A phenylalanine on a short helix was the landmark of this site, offering its ring to the binder with a lysine nearby. The target was an NADH dehydrogenase subunit from Methanospirillum, or possibly one domain of it, and the binder was a 124-residue nanobody. Nobody measured binding here: every structure and outcome came from computation.

Target: MRKEGQETIEVTLQTLASEVQKQKDIGSRLVQICCARIGDDFELHYSFEHVDQDQKFKFVDLKLITDAGSPINSITGIYFAAFGYENEISDLYGLKIQGNLLDFKGTFITTSIPYPFGKPTVAKKEGA

Starting nanobody: DVQLVESGGGLVQPGGSLRLSCAYSGSSYIVIVVDWYRQAPGKERELVAGIMLFIKSDADSTNYADSVKGRFTISRDSAKNTVYLQMNSLKPEDTAVYYCNAEAMRGRRAYNYWGQGTQVTVSS

Computed backbone of the complex, before any changes:
């Protein structure tokens, strides 16, 4: 996992878009966006690769830590292919990703329960 | 895989115009974005213009680097699988190798493919 030429840059909700734009400006490929739940928070990784001027592969990972209630700005305006990763993350984790240019509004992945990888829901009272 | 063929480069005087073409082809992939990059000698590669092919509004589907806004226009001919970069009011600073890059989907994954590049030289 920790390969030569790999870099991790910590980003915030406010700096995510600008750091992604830097990758687009130099011609990086968006490799993936993945998400993991860490306690009550979520850790997202926006992974990019490019070939530098010495013809060596470089891997850049933008790491975002956030909570379930804070909206995340979509990067589909920069990397359109992100629509798939963003819809998948929203469907599986329930995170609020706003501005997705191709938003499926929760219907991108079929699941047996909503947000199976998100925070546990509060149990509803049995009142029937 | 997606294959990209650039054409239309050449030598032009300052103030002149060129039209670059990027023809893309391939099977099992859907090209969703085409971008133009350029690299001048001794400089890093930079984004020039891009177009998202699945968005119909030009205002919402195209983007330009500040240095080329108002002078360059990116457009598409979807029937020919070709994206164009119309380059007007060319300056010596526009001298570079121009590359097209395609963002293409296969399933849920995206891949980027580069062309070989075409030289644009602006000199008096």
């Amino acid at each position: 996992m920790r390969k030569e030429g790999q870099e991790t840059i910590e980003v915030t909700l406010q700096t995510l878009a600008s750091e992604v734009q830097k990758q687009k400006d130099i011609g990086s490929r968006l490799v993936q966006i993945c998400c993991a739940r860490i306690g009550d928070d979520f850790e997202l990784h926006y992974s990019f690769e490019h070939v530098d001027q010495d013809q060596k592969f470089k891997f850049v990972d933008l790491k975002l830590i956030t909570d379930a209630g804070s909206p995340i700005n979509s990067i589909t305006g920069i990397y359109f292919a992100a629509f798939g990763y963003e819809n998948e993350i929203s469907d599986l984790y329930g995170l609020k990703i706003q501005g997705n240019l191709l938003d499926f509004k929760g219907t991108f992945i079929t699941t047996s329960i909503p947000y199976p990888f998100g925070k546990p829901t509060v149990a509803k009272k049995e009142g029937a | 895989d997606v294959q990209l063929v650039e054409s239309g480069g050449g030598l032009v005087q300052p103030g002149g115009s060129l039209r670059l073409s990027c023809a893309y082809s391939g099977s099992s992939y859907i090209v969703i974005v085409v971008d133009w990059y350029r690299q001048a000698p001794g400089k890093e590669r930079e984004l020039v213009a891009g177009i998202m092919l699945f968005i119909k509004s030009d205002a919402d589907s195209t983007n330009y680097a500040d240095s080329v806004k108002g002078r360059f226009t990116i457009s598409r001919d979807s029937a020919k699988n070709t994206v164009y970069l119309q380059m007007n009011s060319l300056k010596p600073e526009d001298t570079a190798v121009y590359y097209c890059n395609a963002e293409a989907m296969r399933g849920r994954r995206a891949y980027n493919y580069w062309g070989q590049g075409t030289q644009v030289t602006v000199s008096s």

Numbering runs sequentially along each chain, not by an antibody scheme, and residues belong to the binder unless assigned to the target. At the start, all three CDR loops lay against the target's F80 or A81, while framework residues Y37, R45, L47 and W114 met its stretch from K24 to G27. Each step mutated the template, the best design up to that point.

The first step was F54P/A110L/Y111L. F54 in CDR2 had grazed target F80; in CDR3, A110 had a backbone hydrogen bond to target R29, which Y111 brushed. The prediction suggested poorer binding. P54 settled against target F80 and L110 against target A81, but the hydrogen bond disappeared and M105 left A81. The larger leucine may have crowded its neighbour out.

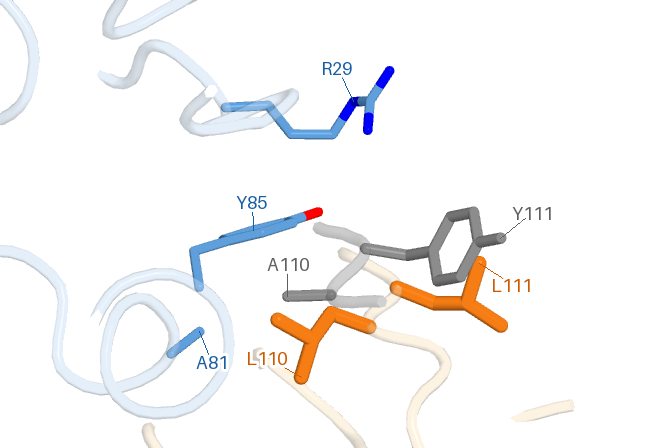
A110L and Y111L near target R29, A81 and Y85, with old side chains gray, new ones orange and target residues blue. These views use one predicted model apiece and draw its polar contacts as dashes; the discussion ignores those that don't recur across predictions.

Next came D35G/E103Q/Y111T. D35, by CDR1, had formed a salt bridge with target K24, E103 in CDR3 had rested on target A81, and Y111 had skimmed target R29. The computed call was that binding fell sharply. The variant could not be placed reliably. Removing two negative charges near a lysine was a plausible cause, though neither was tested alone.

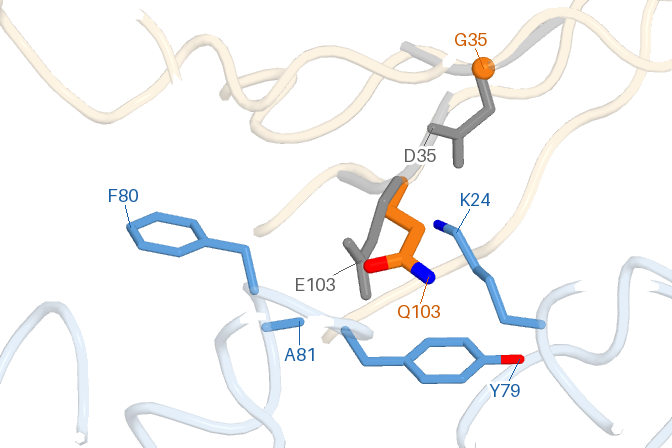
E103Q and D35G overlaid on the template's pose, with target K24, Y79, F80 and A81.

L53R changed a CDR2 residue with no lasting target contact. This form was predicted to grip more tightly and became the template. R53 made no lasting contact either, but the pose shifted. E103 and M105 now lay against target F80, with E103 also pairing with target K24, and R108 traded target E88 for target F104 and F108. R45 lost its hydrogen bond. The benefit seemed indirect, and the contacts did not show how arginine caused it.

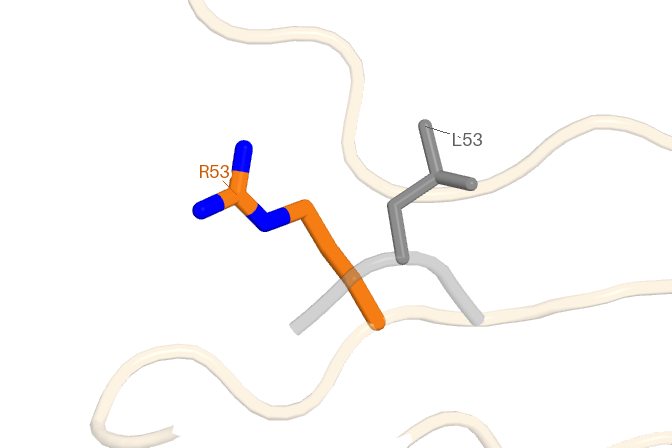
L53R, with the earlier binder overlaid on the new pose and no target residue close enough to draw.

D35E/E103R/R108I altered both partners of target K24. E103 had also packed against target Y79 and F80 and hydrogen-bonded to the target backbone at F80 and A81, while R108 had lain along target F104 and F108. Modelled engagement was greatly reduced. No dependable pose emerged, perhaps because arginine at 103 would repel the lysine.

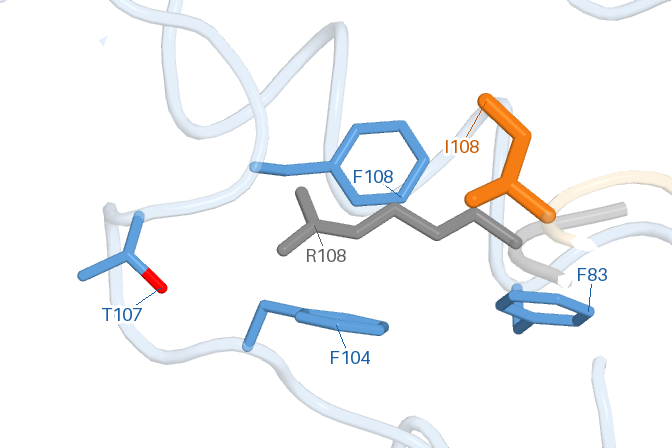
R108I overlaid on the template's pose, with target F83, F104, T107 and F108.

D35E/E103L/R108L revisited the same two lysine partners and the arginine beside target F108. The calculation pointed to far poorer binding. Again the placement was uncertain. Leucine carries no charge, so repulsion could not explain both results; losing the glutamate's polar contacts could.

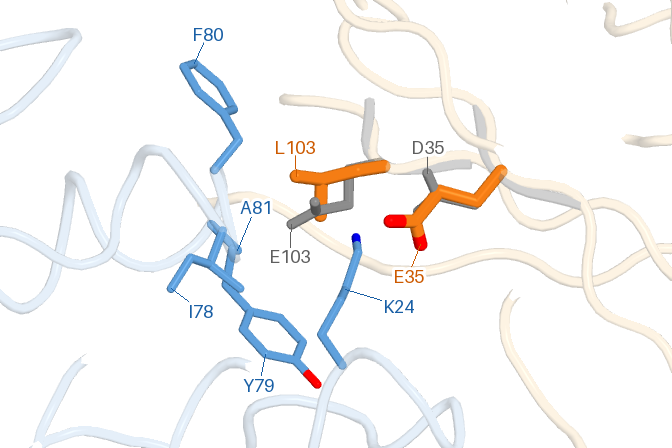
E103L and D35E overlaid on the template's pose, with target K24, Y79, F80 and A81.

D35E on its own lengthened the acid paired with target K24. The verdict was that predicted binding went down. E35 kept the salt bridge and also packed against the lysine, so the contacts offered no clear explanation; the extra methylene may have fitted awkwardly. The loss was smaller than in the two preceding steps, suggesting that their other mutations added harm.

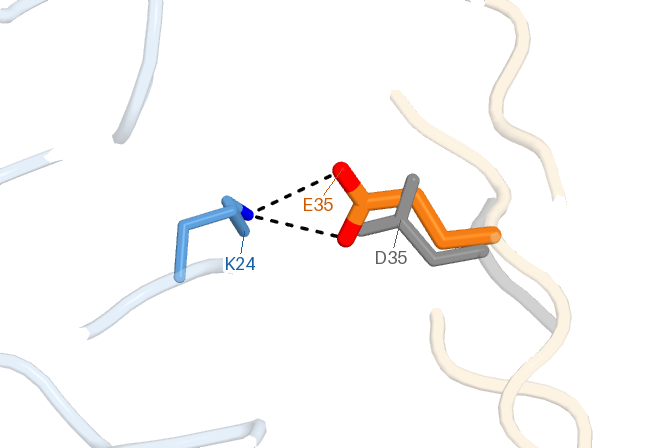
D35E beside target K24.

In I32L/E103D/A110G, I32 of CDR1 had touched target F80, E103 had linked target K24 to the backbone around F80, and A110 had rested on target F80 and A81. This form was expected to hold far less tightly. In a different pose, L32 still met F80, but D103 lost the salt bridge and the hydrogen bond to F80, and G110 only skimmed the surface. Aspartate was probably too short to do both of glutamate's jobs.

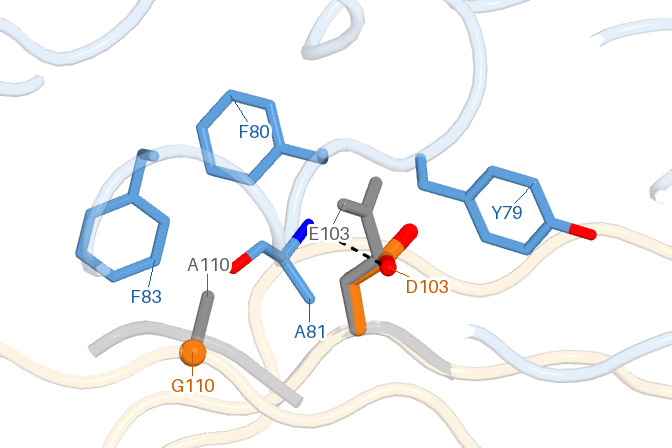
E103D and A110G near target Y79, F80, A81 and F83, with the earlier binder overlaid on the new pose.

I32F/V33L/R109W followed. I32 had sat against target F80, V33 had glanced off target K24 and F80, and R109 in CDR3 had brushed target F83. Engagement dropped steeply in the prediction. No trustworthy pose was found, and three larger side chains may have overfilled the interface.

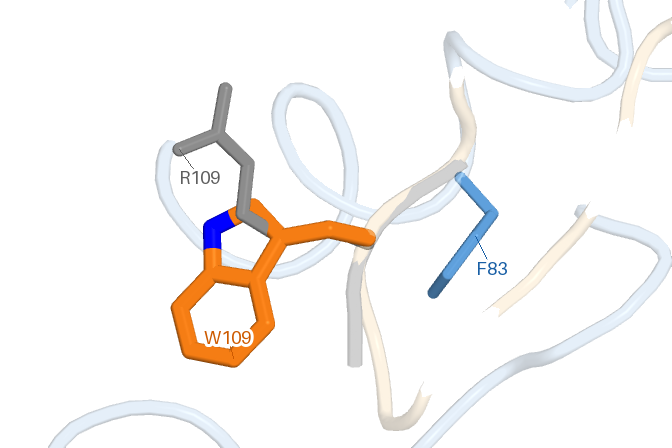
R109W overlaid on the template's pose, with target F83.

I32F/M52F/A110G replaced I32 on target F80, M52 of CDR2 on target G77 and L101, and A110 on target F80 and A81. The modelling suggested much weaker binding. The complex was again unresolved. Both I32F variants had fared this way, hinting at too little room for a ring, although other mutations accompanied it each time.

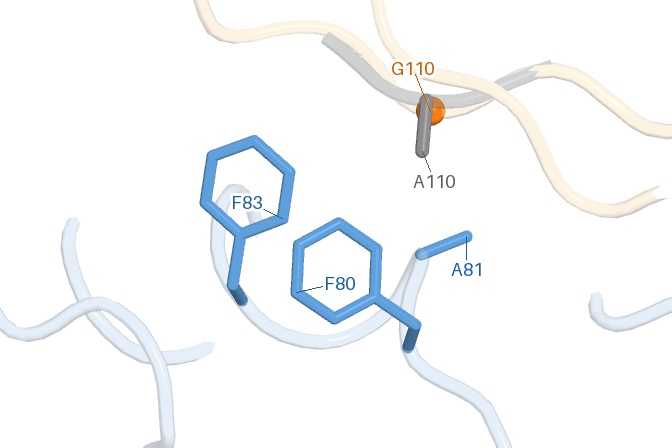
A110G overlaid on the template's pose, with target F80, A81 and F83.

With Y29R/I32V/N112F, only I32 had a steady contact beforehand, on target F80; Y29 in CDR1 and N112 in CDR3 had none. The call was that predicted binding rose, and all three mutations entered the template. V32 kept its contact, the binder's new R29 stayed clear, and A110 slipped off target F80. F112 packed against target R29, Y79 and A81. A ring covering that patch was the likeliest source of the gain, though it was not isolated.

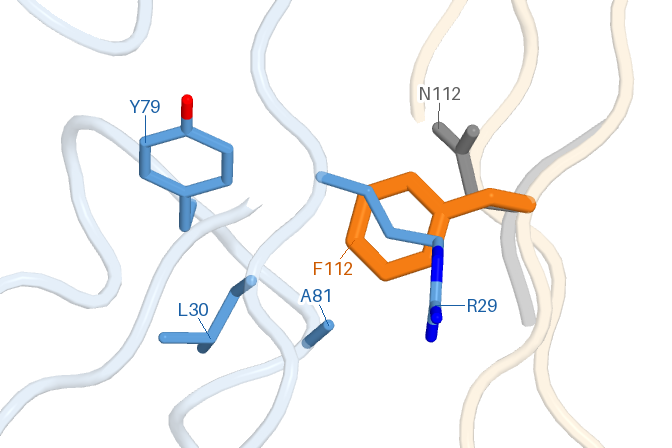
N112F with target R29, L30, Y79 and A81.

I30S/S57G/Y111D changed one residue in each CDR, none in steady contact with the target. The resulting form was computed to bind more tightly and took over as the template. The new residues also stayed off the target, but R109 now lay against target Y85 and formed a salt bridge with target E88. A subtle rearrangement of CDR3 might have been responsible, with no way to credit any single mutation.

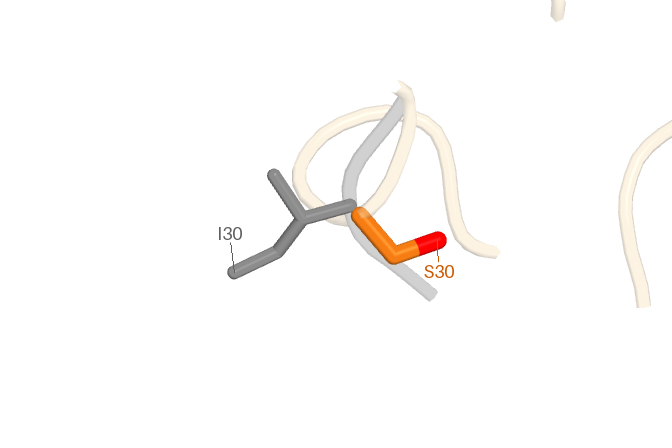
I30S, with no target residue close enough to draw.

R108T/R109K/F112D acted on CDR3. R108 had packed against target F108 and hydrogen-bonded to its backbone, R109 had held target Y85 and E88, and F112 had covered target R29, L30, Y79 and A81. Predicted engagement was much lower than the template's. No convincing pose remained. Burying aspartate on a largely nonpolar patch would be costly, even beside an arginine.

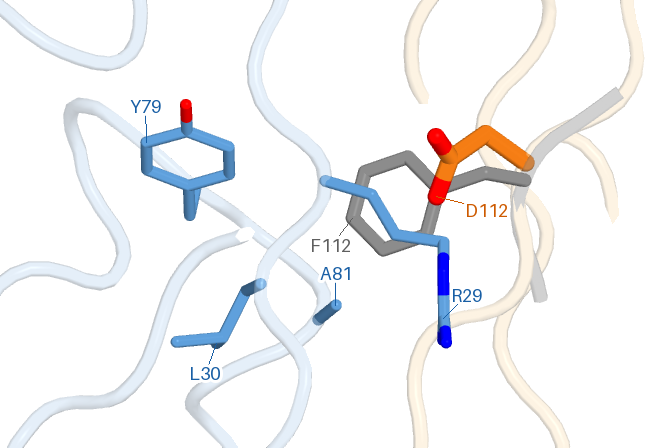
F112D overlaid on the template's pose, with target R29, L30, Y79 and A81.

V32T/R109P/F112Y replaced the valine on target F80, the arginine paired with target E88, and the ring beside target Y79. The computation indicated poorer binding. T32 kept its contact, but P109 lost the salt bridge and Y112 retained only target R29. E103 also let go of target K24 and Y79. Proline's rigidity or tyrosine's hydroxyl may have displaced the loop.

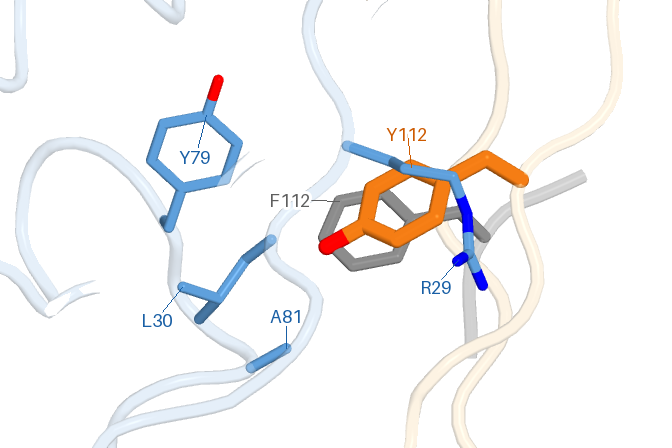
F112Y with target R29, L30, Y79 and A81.

R108V removed the arginine that lay against target F108 and bonded to its backbone. Here the call was that predicted binding stayed about flat, and the template was kept. V108 still packed against F108 without the hydrogen bond, while M105 lost target L102. Nonpolar contact apparently sufficed, making position 108 a less likely culprit in the earlier combinations.

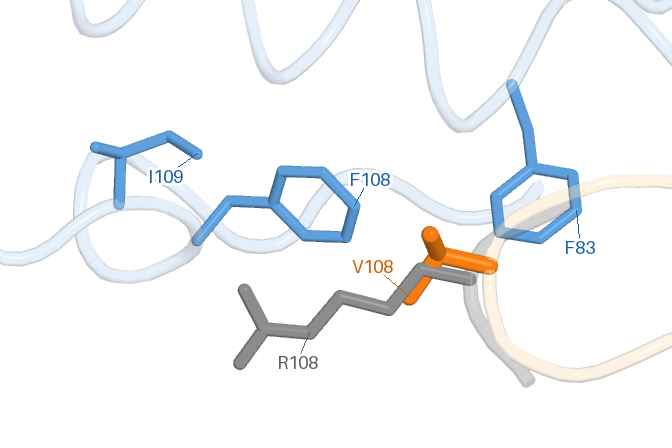
R108V with target F83, F108 and I109.

In E103D/G107N/F112Y, E103 had joined target K24 to the region around F80, G107 in CDR3 had grazed target F83, and F112 had covered the patch at target Y79. This form had a looser modelled grip. D103 hardly reached the target, N107 made no lasting contact, and R109 left target Y85 and E88. Y112 kept its neighbours except target L30, so the shortened acid again looked the more probable cause.

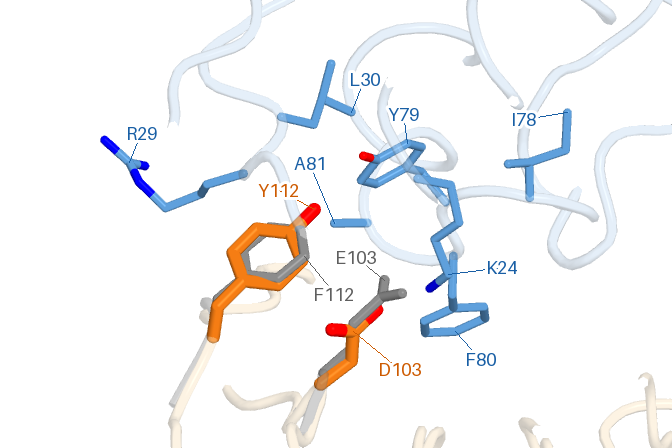
F112Y and E103D with target K24, R29, L30, Y79, F80 and A81.

D35G/R109P/F112Y changed the partners of target K24 and E88, along with the ring against target L30 and Y79. The computed effect on engagement was a large reduction. No pose could be assigned with confidence. R109P and F112Y had cost less when combined with V32T, which cast suspicion on the loss of D35.

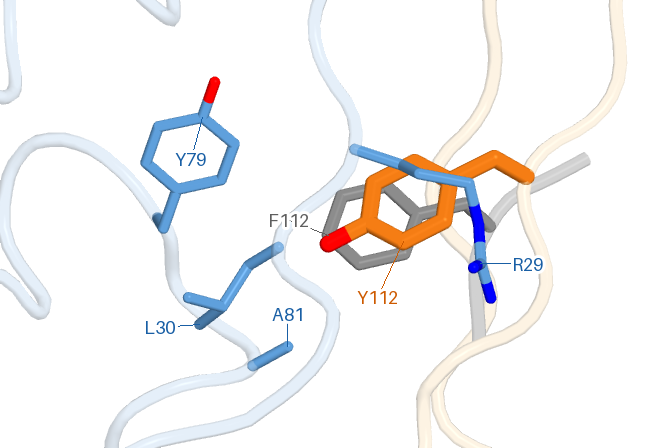
F112Y overlaid on the template's pose, with target R29, L30, Y79 and A81.

I55L/R109I/F112L replaced I55 of CDR2 on target F80, R109 on target Y85 and E88, and F112 on the patch around target Y79. The prediction suggested weaker binding. The pose shifted: L55 and V32 left F80, I109 moved to target R29, and L112 met target K24, G27 and Y79. These nonpolar substitutes seemed unable to replace the salt bridge and the original packing.

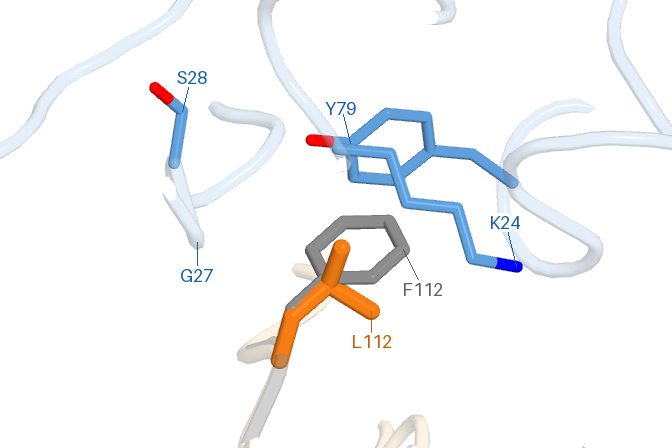
F112L near target K24, G27, S28 and Y79, with the earlier binder overlaid on the new pose.

The best design overall carried Y29R/I30S/I32V/L53R/S57G/Y111D/N112F. It was predicted to bind far better than the starting nanobody, with a confidently modelled interface.

Final nanobody: DVQLVESGGGLVQPGGSLRLSCAYSGSSRSVVVVDWYRQAPGKERELVAGIMRFIKGDADSTNYADSVKGRFTISRDSAKNTVYLQMNSLKPEDTAVYYCNAEAMRGRRADFYWGQGTQVTVSS

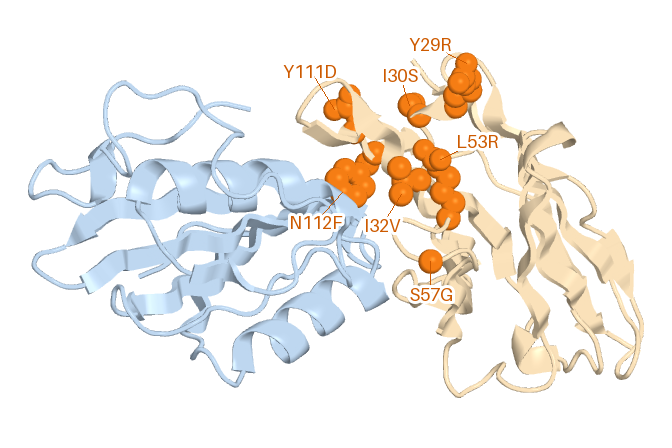
The final complex, with the target pale blue, the binder pale orange and side chains that differ from the start as orange spheres.

For this target, the predictions favored two acids of particular lengths at its K24: aspartate at binder position 35, and glutamate at 103, which also reached the target backbone at F80 and A81. They favored aliphatic side chains around target F80, supplied by V32, I55 and M105, with M52 on target L101 and a small A110 on target A81. Phenylalanine at 112 suited the patch formed by target R29, L30, Y79 and A81, and arginine at 109 suited target Y85 and E88. Framework Y37, L47 and W114 held the target's K24 to G27 stretch, though they were never varied. Position 108 tolerated valine, and changes away from the contact surface could help.

The predictions disfavored removing or resizing either acid, adding a ring at 32, putting charge at 112, or giving up the arginine at 109. Among these cautions, only lengthening D35 was tested alone; the rest were inferred from combined mutations.